Student: The target is a bacterial hydrogenase maturation protease, with this sequence: MIIIGIGNILQKDDGLGVYASSYLRENYTFSEELEIINGGVEGIHLYNLIEENNHIIILDCLQLNDAPASIYAIPAKEISGYGLNNGGAHEIGILQCMDMMELQGKEIPQAIVIGMVPKLVTFEFGLSQTLIDAFEGYISVVLQYLSKHGIASSKKEKFTPLQTIMNRAKDPSGVMI

The starting minibinder is: MSEKLKKLVKSAIIYGMYIKEASDTIEYIVKSGNEEYTLDWLKLWLKDLKKNIKFFNITVDRVFKVIEEEKQ

Modelled complex:
């Protein structure tokens, strides 16, 4: 099982998945091996990583017709049924990977998108206050999904606040792999 | 139109969307005057743009081949 945070942190709320992946990696330990990856805007270029895993959790913004900060947990195969106009741009790249794997006759991994509806997608670092206020609830949804799949979590003794994570993400050496 | 062809054309469109995002991001980095948009950010997004252009071209070439195969 792998968690991949995706999005463009230069565009405010579109950075949610990247910030959430760093937040989980820095602040939690897990009862089983769990790889948590900053996928950034790599999209299809994560193909090898996706191919090597049979269960994938994607953290991203989802451009759905709903209130900002609304939280969804959608199997990737069902995303088209939620009326996405242009999609959360980056989860489309994961679907692209799965399409290419299918064309090559490979088994498609189980994939879920756990996403939040953005408030503001503009060129600026950091989440909107709306998404900051909802962030703990978003992390709770991710942790609940892991628990349902047999992965318990524990907070680390040394805890890094979200604001610190967002400030550090301004340095590209720490965000995009 | 076959399912294979539909998926390949969709893939080309998706690379086009990434090319546009990279171009818009690079333009903003250059024009904004924001000191937080360092040369490392510019380099990173130029690499992303170059990579997506490469795969867009590869995918379109595959689309042409599949079109000819299906016309037979």
């Amino acid at each position: 099982m792998i968690i991949i945070g995706i999005g463009n942190i230069l565009q405010k709320d579109d950075g949610l998945g990247v910030y959430a992946s760093s937040y989980l990696r820095e602040n939690y330990t897990f009862s089983e091996e769990l790889e948590i990856i900053n996928g950034g805007v790599e999209g299809i270029h994560l193909y090898n990583l996706i191919e090597e895993n049979n269960h994938i959790i994607i953290l991203d913004c989802l451009q759905l017709n709903d209130a900002p900060a609304s939280i969804y947990a959608i199997p990737a195969k069902e995303i088209s049924g939620y009326g996405l106009n242009n999609g959360g741009a980056h989860e489309i790249g994961i679907l692209q990977c799965m399409d290419m794997m299918e064309l090559q006759g490979k088994e498609i991994p189980q994939a879920i998108v756990i996403g939040m509806v953005p408030k503001l997608v503009t060129f600026e670092f950091g989440l909107s206050q709306t998404l900051i206020d909802a962030f703990e609830g978003y992390i709770s949804v991710v942790l609940q999904y892991l628990s349902k799949h047999g992965i318990a979590s524990s907070k680390k003794e040394k805890f890094t606040p979200l604001q610190t994570i967002m400030n550090r993400a301004k340095d590209p050496s720490g965000v995009m792999i | 139109m076959s399912e294979k062809l539909k998926k390949l054309v969709k893939s080309a469109i998706i690379y086009g969307m990434y090319i546009k995002e990279a171009s818009d991001t690079i333009e903003y980095i250059v024009k904004s005057g924001n000191e937080e948009y360092t040369l490392d950010w510019l380099k990173l997004w130029l690499k992303d743009l170059k990579k997506n252009i490469k795969f867009f071209n590869i995918t379109v070439d595959r689309v042409f081949k599949v079109i000819e195969e299906e016309k037979q």

Tutor: All structures and binding effects discussed here come from computer prediction, not from laboratory measurement.

Student: What happens with valine in place of the binder's Leu44 and leucine in place of Lys51?

Tutor: The mutant is predicted to be tolerated, so the parent sequence stays. On the second helix, Leu44 only grazes the target's Pro172, while valine rests against both Pro172 and Val41. Leu51, being uncharged, gives up the salt bridge to the target's Glu42 and lies against Gly43 instead. The effects may offset each other.

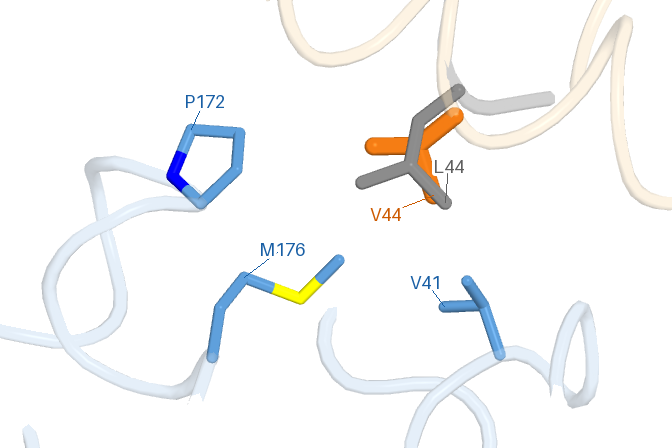
Valine in place of Leu44 near Val41, Pro172 and Met176, with the old side chain gray, the new one orange and target residues blue. Throughout, dashed lines are the polar contacts of just the one model drawn; the text goes by what most predictions agree on, which may be fewer bonds.

Student: And arginine in place of Lys7, with leucine in place of Asp24?

Tutor: No real difference is predicted. On the first helix, arginine keeps the positive charge and the salt bridge to the target's Glu102. Leu24 packs against the target's Phe123, which aspartate hardly reaches, but the binder's Ser11 loses its hydrogen bond to the target's Gln96.

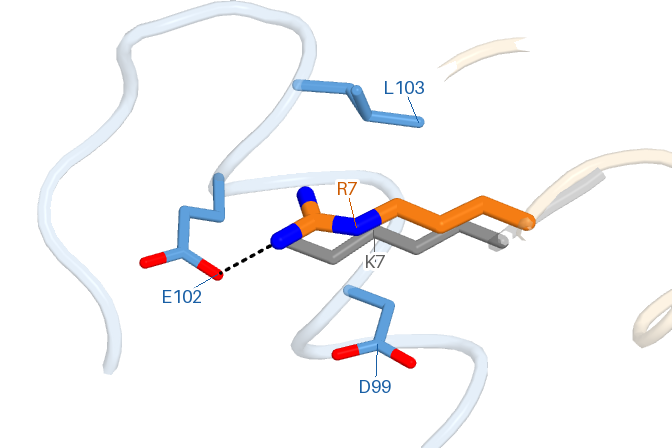
Arginine in place of Lys7, beside the target's Asp99, Glu102 and Leu103.

Student: How about tyrosine in place of Lys7 and proline in place of Thr25?

Tutor: These too are predicted to be tolerated. Tyrosine trades the salt bridge for packing across the target's Gln96, Met100 and Leu103, so position 7 apparently need not be charged. Proline still touches the target's Phe123 but lacks threonine's hydroxyl, and the hydrogen bond to its Asn8 disappears.

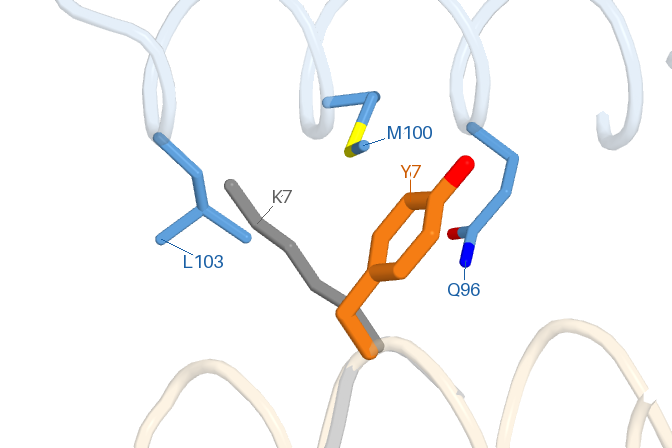
Tyrosine in place of Lys7 by the target's Gln96, Met100 and Leu103, with the old binder laid onto the new pose.

Student: What of glutamate in place of Ser11 and asparagine in place of Tyr18?

Tutor: Predicted binding is about level. Glu11 exchanges a hydrogen bond to the target's Gln96 for contact with Ile44 and Met100. The smaller Asn18 loses tyrosine's packing on the target's Gly43 and its bond to the Gly93 backbone, which suggests the ring is dispensable.

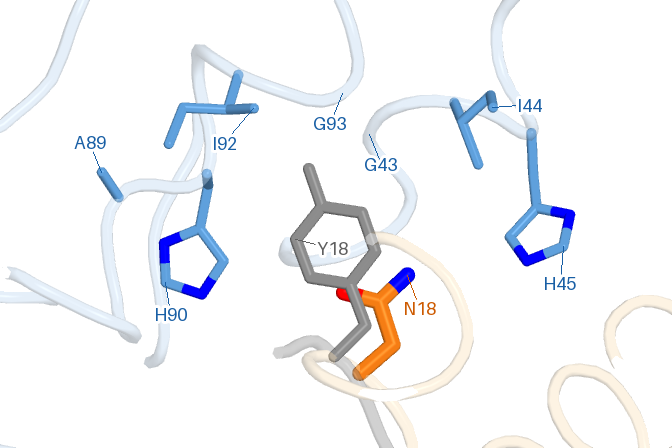
Asparagine in place of Tyr18, near the target's Gly43, Ile44, His45 and Gly93.

Student: Suppose we put isoleucine in place of Leu8 and leucine in place of Glu21?

Tutor: That brings a large predicted loss, and the binder can no longer be placed reliably. In the parent sequence, Leu8 lies against the target's Met100 and Leu103, while Glu21 hydrogen-bonds to its Asn8 and His90. A leucine side chain cannot make those bonds, a plausible cause, though this mutant cannot separate the two changes.

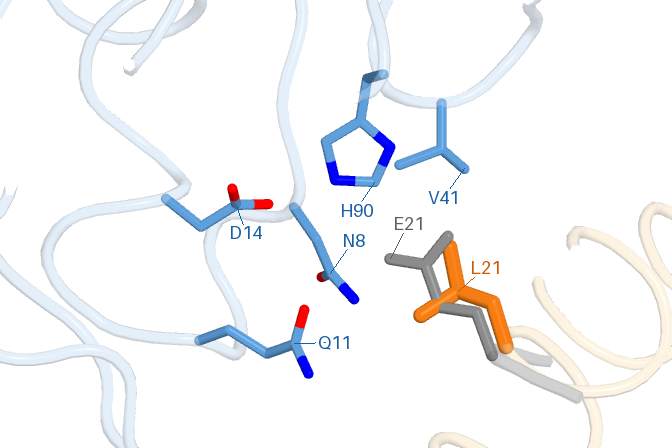
Leucine in place of Glu21, among the target's Asn8, Gln11, Asp14 and His90.

Student: What about methionine in place of Leu8 and glutamine in place of Glu36?

Tutor: The pair is predicted to be neutral. Neither new residue holds a steady contact. Leu8's packing goes, as does the salt bridge from Glu36, in the loop between the helices, to the target's Lys170. Neither interaction seems essential.

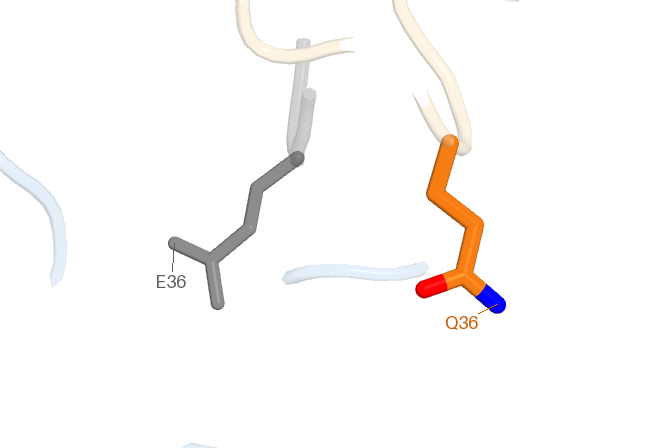
Glutamine in place of Glu36, with the old binder laid onto the new pose and no target residue close enough to draw.

Student: And methionine in place of both Leu8 and Glu21?

Tutor: This is predicted to destabilize the complex severely. Met21 touches the target's His90, but the hydrogen bonds to His90 and Asn8 are gone. Since Met8 is tolerated in the previous mutant, suspicion falls on position 21, where nonpolar contact seems a poor substitute for glutamate's bonds.

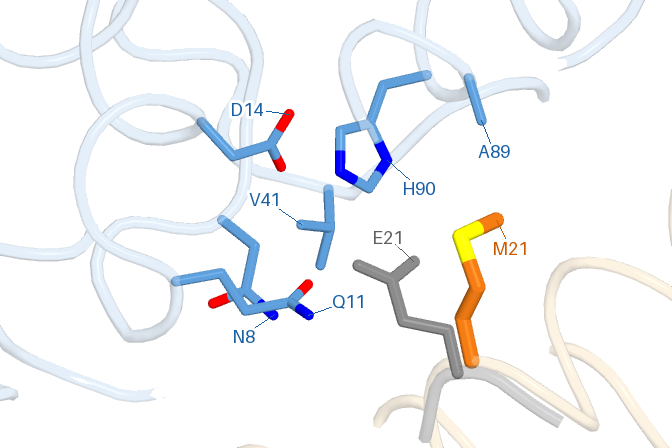
Methionine in place of Glu21, near the target's Asn8, Asp14 and His90.

Student: How does the binder fare with aspartate in place of Glu3 and valine in place of Ile14?

Tutor: There is neither a predicted gain nor a loss. Position 3 has no lasting target contact either way. Valine, one carbon shorter than isoleucine, still reaches the target's Ile92 and Gln96.

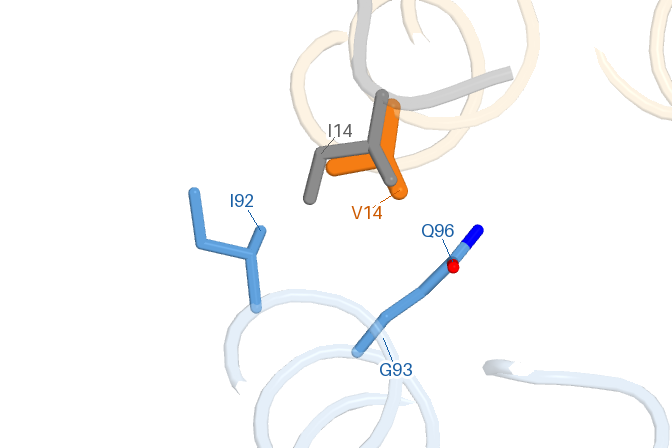
Valine in place of Ile14, beside the target's Ile92, Gly93 and Gln96.

Student: What follows from tyrosine in place of Lys10 and lysine in place of Glu21?

Tutor: A large predicted loss. Glu21 sits near the target's Asp14, a like charge, and lysine turns that into a salt bridge while also bonding to the target's Gln11. However, it loses the bonds to Asn8 and His90, and Tyr10 forfeits a salt bridge to the target's Asp99. Either loss could outweigh the new charge pair.

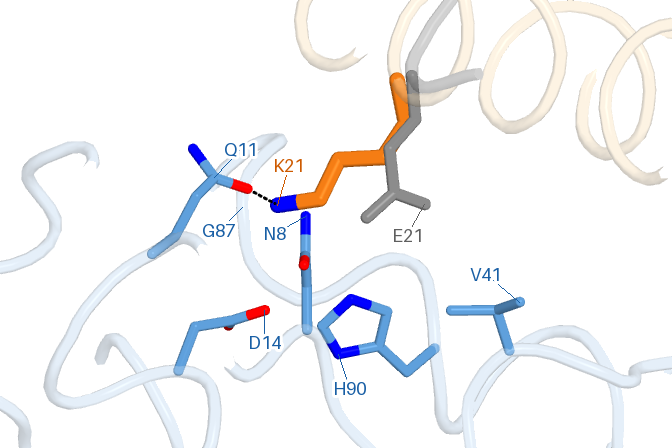
Lysine in place of Glu21, among the target's Asn8, Gln11, Asp14 and His90.

Student: And tyrosine in place of Glu21, with serine in place of Glu36?

Tutor: The mutant is predicted to be damaging, though less drastically. Tyr21 hydrogen-bonds to the target's Asn8 and Gln11 and lies against His90 without bonding to it. Ser36 loses touch with the target, and the binder's Thr25 loses its bond to Asn8. Tyrosine may be a partial stand-in for glutamate.

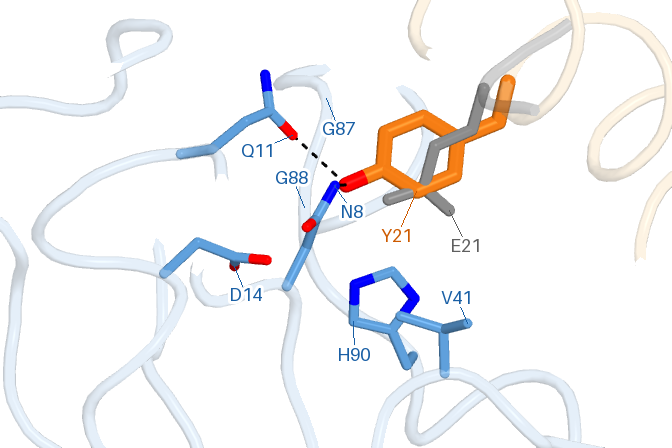
Tyrosine in place of Glu21, near the target's Asn8, Gln11 and His90.

Student: What about aspartate in place of Tyr18 and glutamate in place of Lys43?

Tutor: This is a predicted gain, and the mutant becomes the parent sequence. Asp18 only brushes the target's Ile44, and position 43 has no steady contact before or after. Elsewhere, the binder's Lys7 adds hydrogen bonds to the target's Gln96 and Asp99, and Lys10 meets Gln96. Removing the ring might let the helix settle differently, but Asn18 comes with no gain, so the cause is unclear.

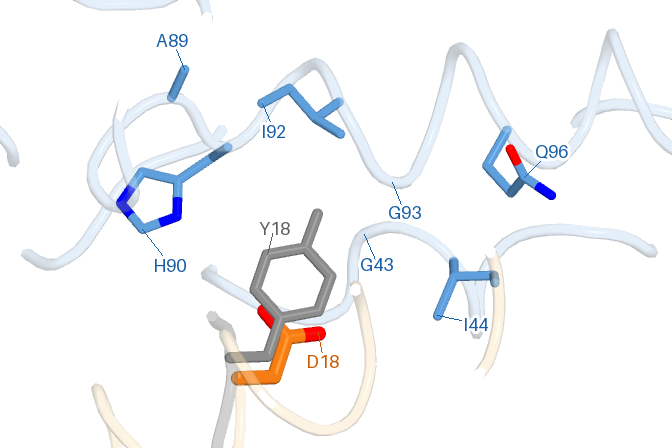
Aspartate in place of Tyr18, near the target's Gly43, Ile44 and Gly93.

Student: Then glutamate in place of both Leu44 and Lys65?

Tutor: That is predicted to be highly damaging, so it is dropped. Glu44 puts a charge near the target's nonpolar Pro172 and Met176, which may be unfavorable where leucine and valine are accepted. Position 65 stays out of contact. Such faint contacts do not fully explain so large a loss.

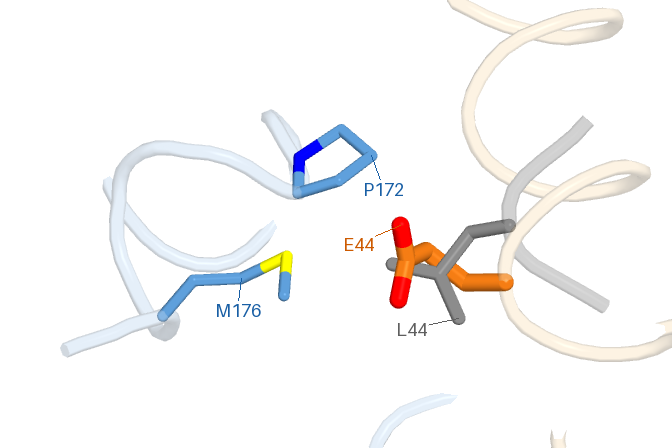
Glutamate in place of Leu44, by the target's Pro172 and Met176.

Student: How about isoleucine in place of Leu8 and phenylalanine in place of Asp48?

Tutor: Together they are predicted to stabilize the complex, and both enter the parent sequence. Asp48 sits near the target's negative Glu42. Phenylalanine removes that likely repulsion and packs against the target's Val41 and Ile177, and the binder's Trp45 now reaches Ile177 too. Position 8 makes only light contact either way, so Phe48 is the likelier contributor, though it is not isolated.

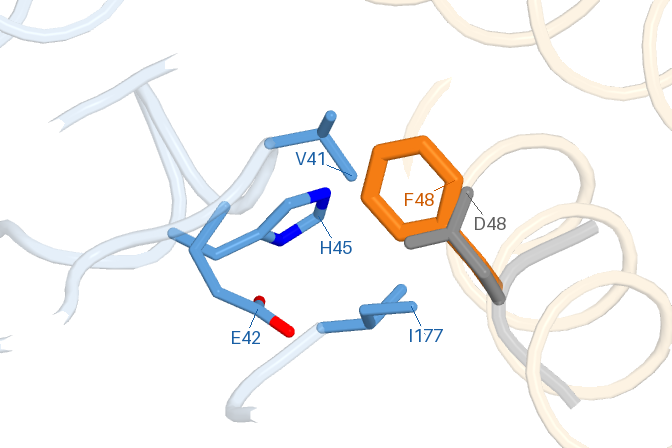
Phenylalanine in place of Asp48, among the target's Val41, Glu42, His45 and Ile177.

Student: What happens with methionine in place of Asp40 and threonine in place of Asn52?

Tutor: The predicted loss is large, and no dependable binding arrangement emerges. In the parent sequence, Asp40 rests on the target's Pro172 and Asn52 hydrogen-bonds to its His45. The shorter, branched threonine may miss that bond, but Met40 could equally be responsible.

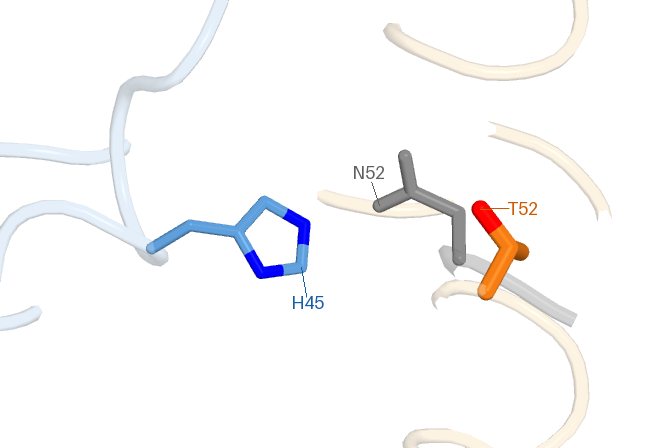
Threonine in place of Asn52 near the target's His45, with the mutant laid onto the earlier design's pose.

Student: And tyrosine in place of Thr25, with arginine in place of Phe48?

Tutor: They are predicted to destabilize the complex greatly. Arg48 scarcely reaches the target's Ile177, and the packing on Val41 is gone; a charged group probably suits that nonpolar patch poorly. The bulky Tyr25 bonds to the target's Asn8 and Gln11, but the binder's Glu21 loses its own bond to Asn8, perhaps through crowding.

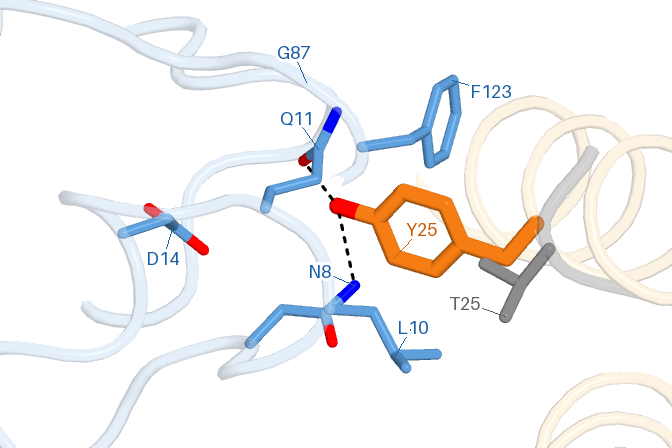
Tyrosine in place of Thr25, near the target's Asn8, Leu10, Gln11 and Phe123.

Student: What of glutamate in place of Asp18 and proline in place of Glu21?

Tutor: Again there is a large predicted loss, with the binder's placement uncertain. Proline cannot supply Glu21's bonds to the target's Asn8 and His90, and it tends to distort a helix. Glu18 lengthens a side chain that hardly meets the target, and its share is unknown.

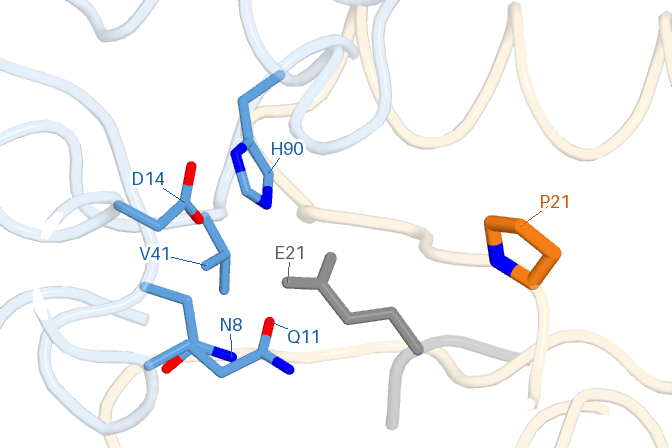
Proline in place of Glu21 near the target's Asn8 and His90, with the mutant laid onto the earlier design's pose.

Student: How about valine in place of Ile14 and alanine in place of Gly16?

Tutor: The pair is predicted to be advantageous and is carried forward. Val14 keeps contact with the target's Ile44 and Gln96 but leaves Ile92 and Gly93. The binder's Thr25 bonds to the target's Asn8 and packs against Leu10, while Glu36 loses its salt bridge. Ala16 has no steady target contact, but alanine favors helices more than glycine does. As Val14 brings no gain in an earlier mutant, a steadier helix is a reasonable guess.

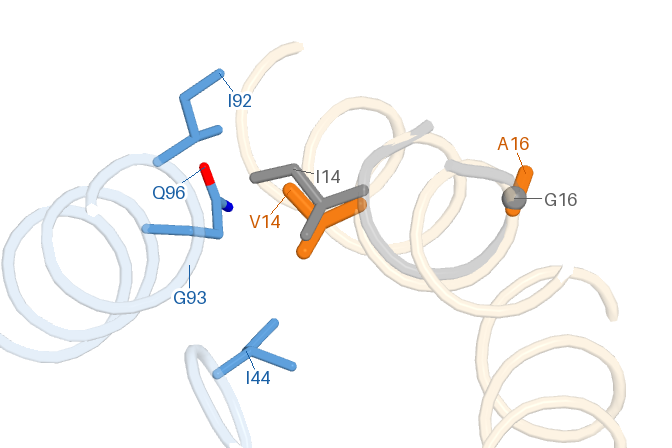
Valine in place of Ile14 and alanine in place of Gly16, with the target's Ile44, Ile92, Gly93 and Gln96.

Student: And alanine in place of Val9, with glutamate in place of Asp24?

Tutor: Both together are predicted to be tolerated, without displacing the parent sequence. Position 9 stays off the interface, and Glu24 has weaker contact than aspartate with the target's Phe123, apparently at little cost.

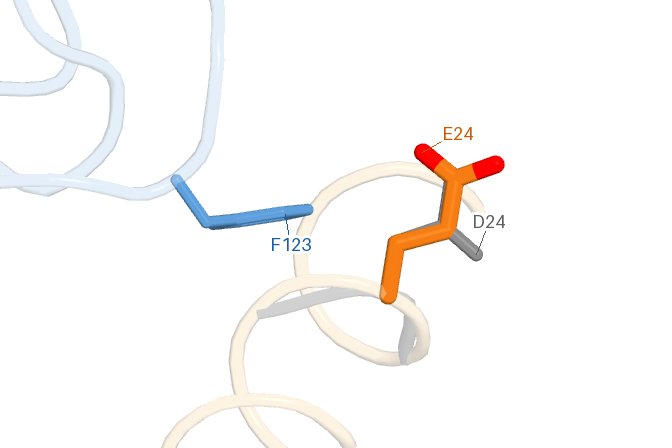
Glutamate in place of Asp24, beside the target's Phe123.

Student: Which design comes out best overall?

Tutor: The one with Ile8, Val14, Ala16, Asp18, Glu43 and Phe48, which shows a large predicted gain over the start and a confidently modelled interface: MSEKLKKIVKSAIVYAMDIKEASDTIEYIVKSGNEEYTLDWLELWLKFLKKNIKFFNITVDRVFKVIEEEKQ

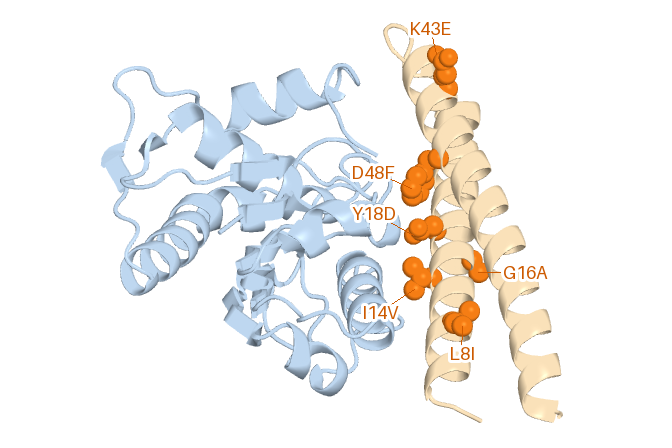
The final complex, with the target pale blue, the binder pale orange and side chains that differ from the start as orange spheres.

Student: So what does this target want from a binder?

Tutor: The predictions favor glutamate at binder position 21, bonding to the target's Asn8 and His90 despite the nearby Asp14. Every mutant replacing it shows a predicted loss, although each carries a second change.

They also favor a nonpolar face on the second helix: phenylalanine at 48 against the target's Val41 and Ile177, and leucine or valine at 44 by Pro172. The binder's Trp41 and Trp45 pack broadly across this region, though neither is varied. Asn52, bonding to the target's His45, and Asp40 are best kept, since changing them together is predicted to be damaging.

On the first helix, the best design has small side chains at 14, 18 and 25 and alanine at 16, while positions 7 and 24 accept varied chemistry. The predictions argue against charge at 44 or 48, and possibly against bulk at 25 that disturbs Glu21.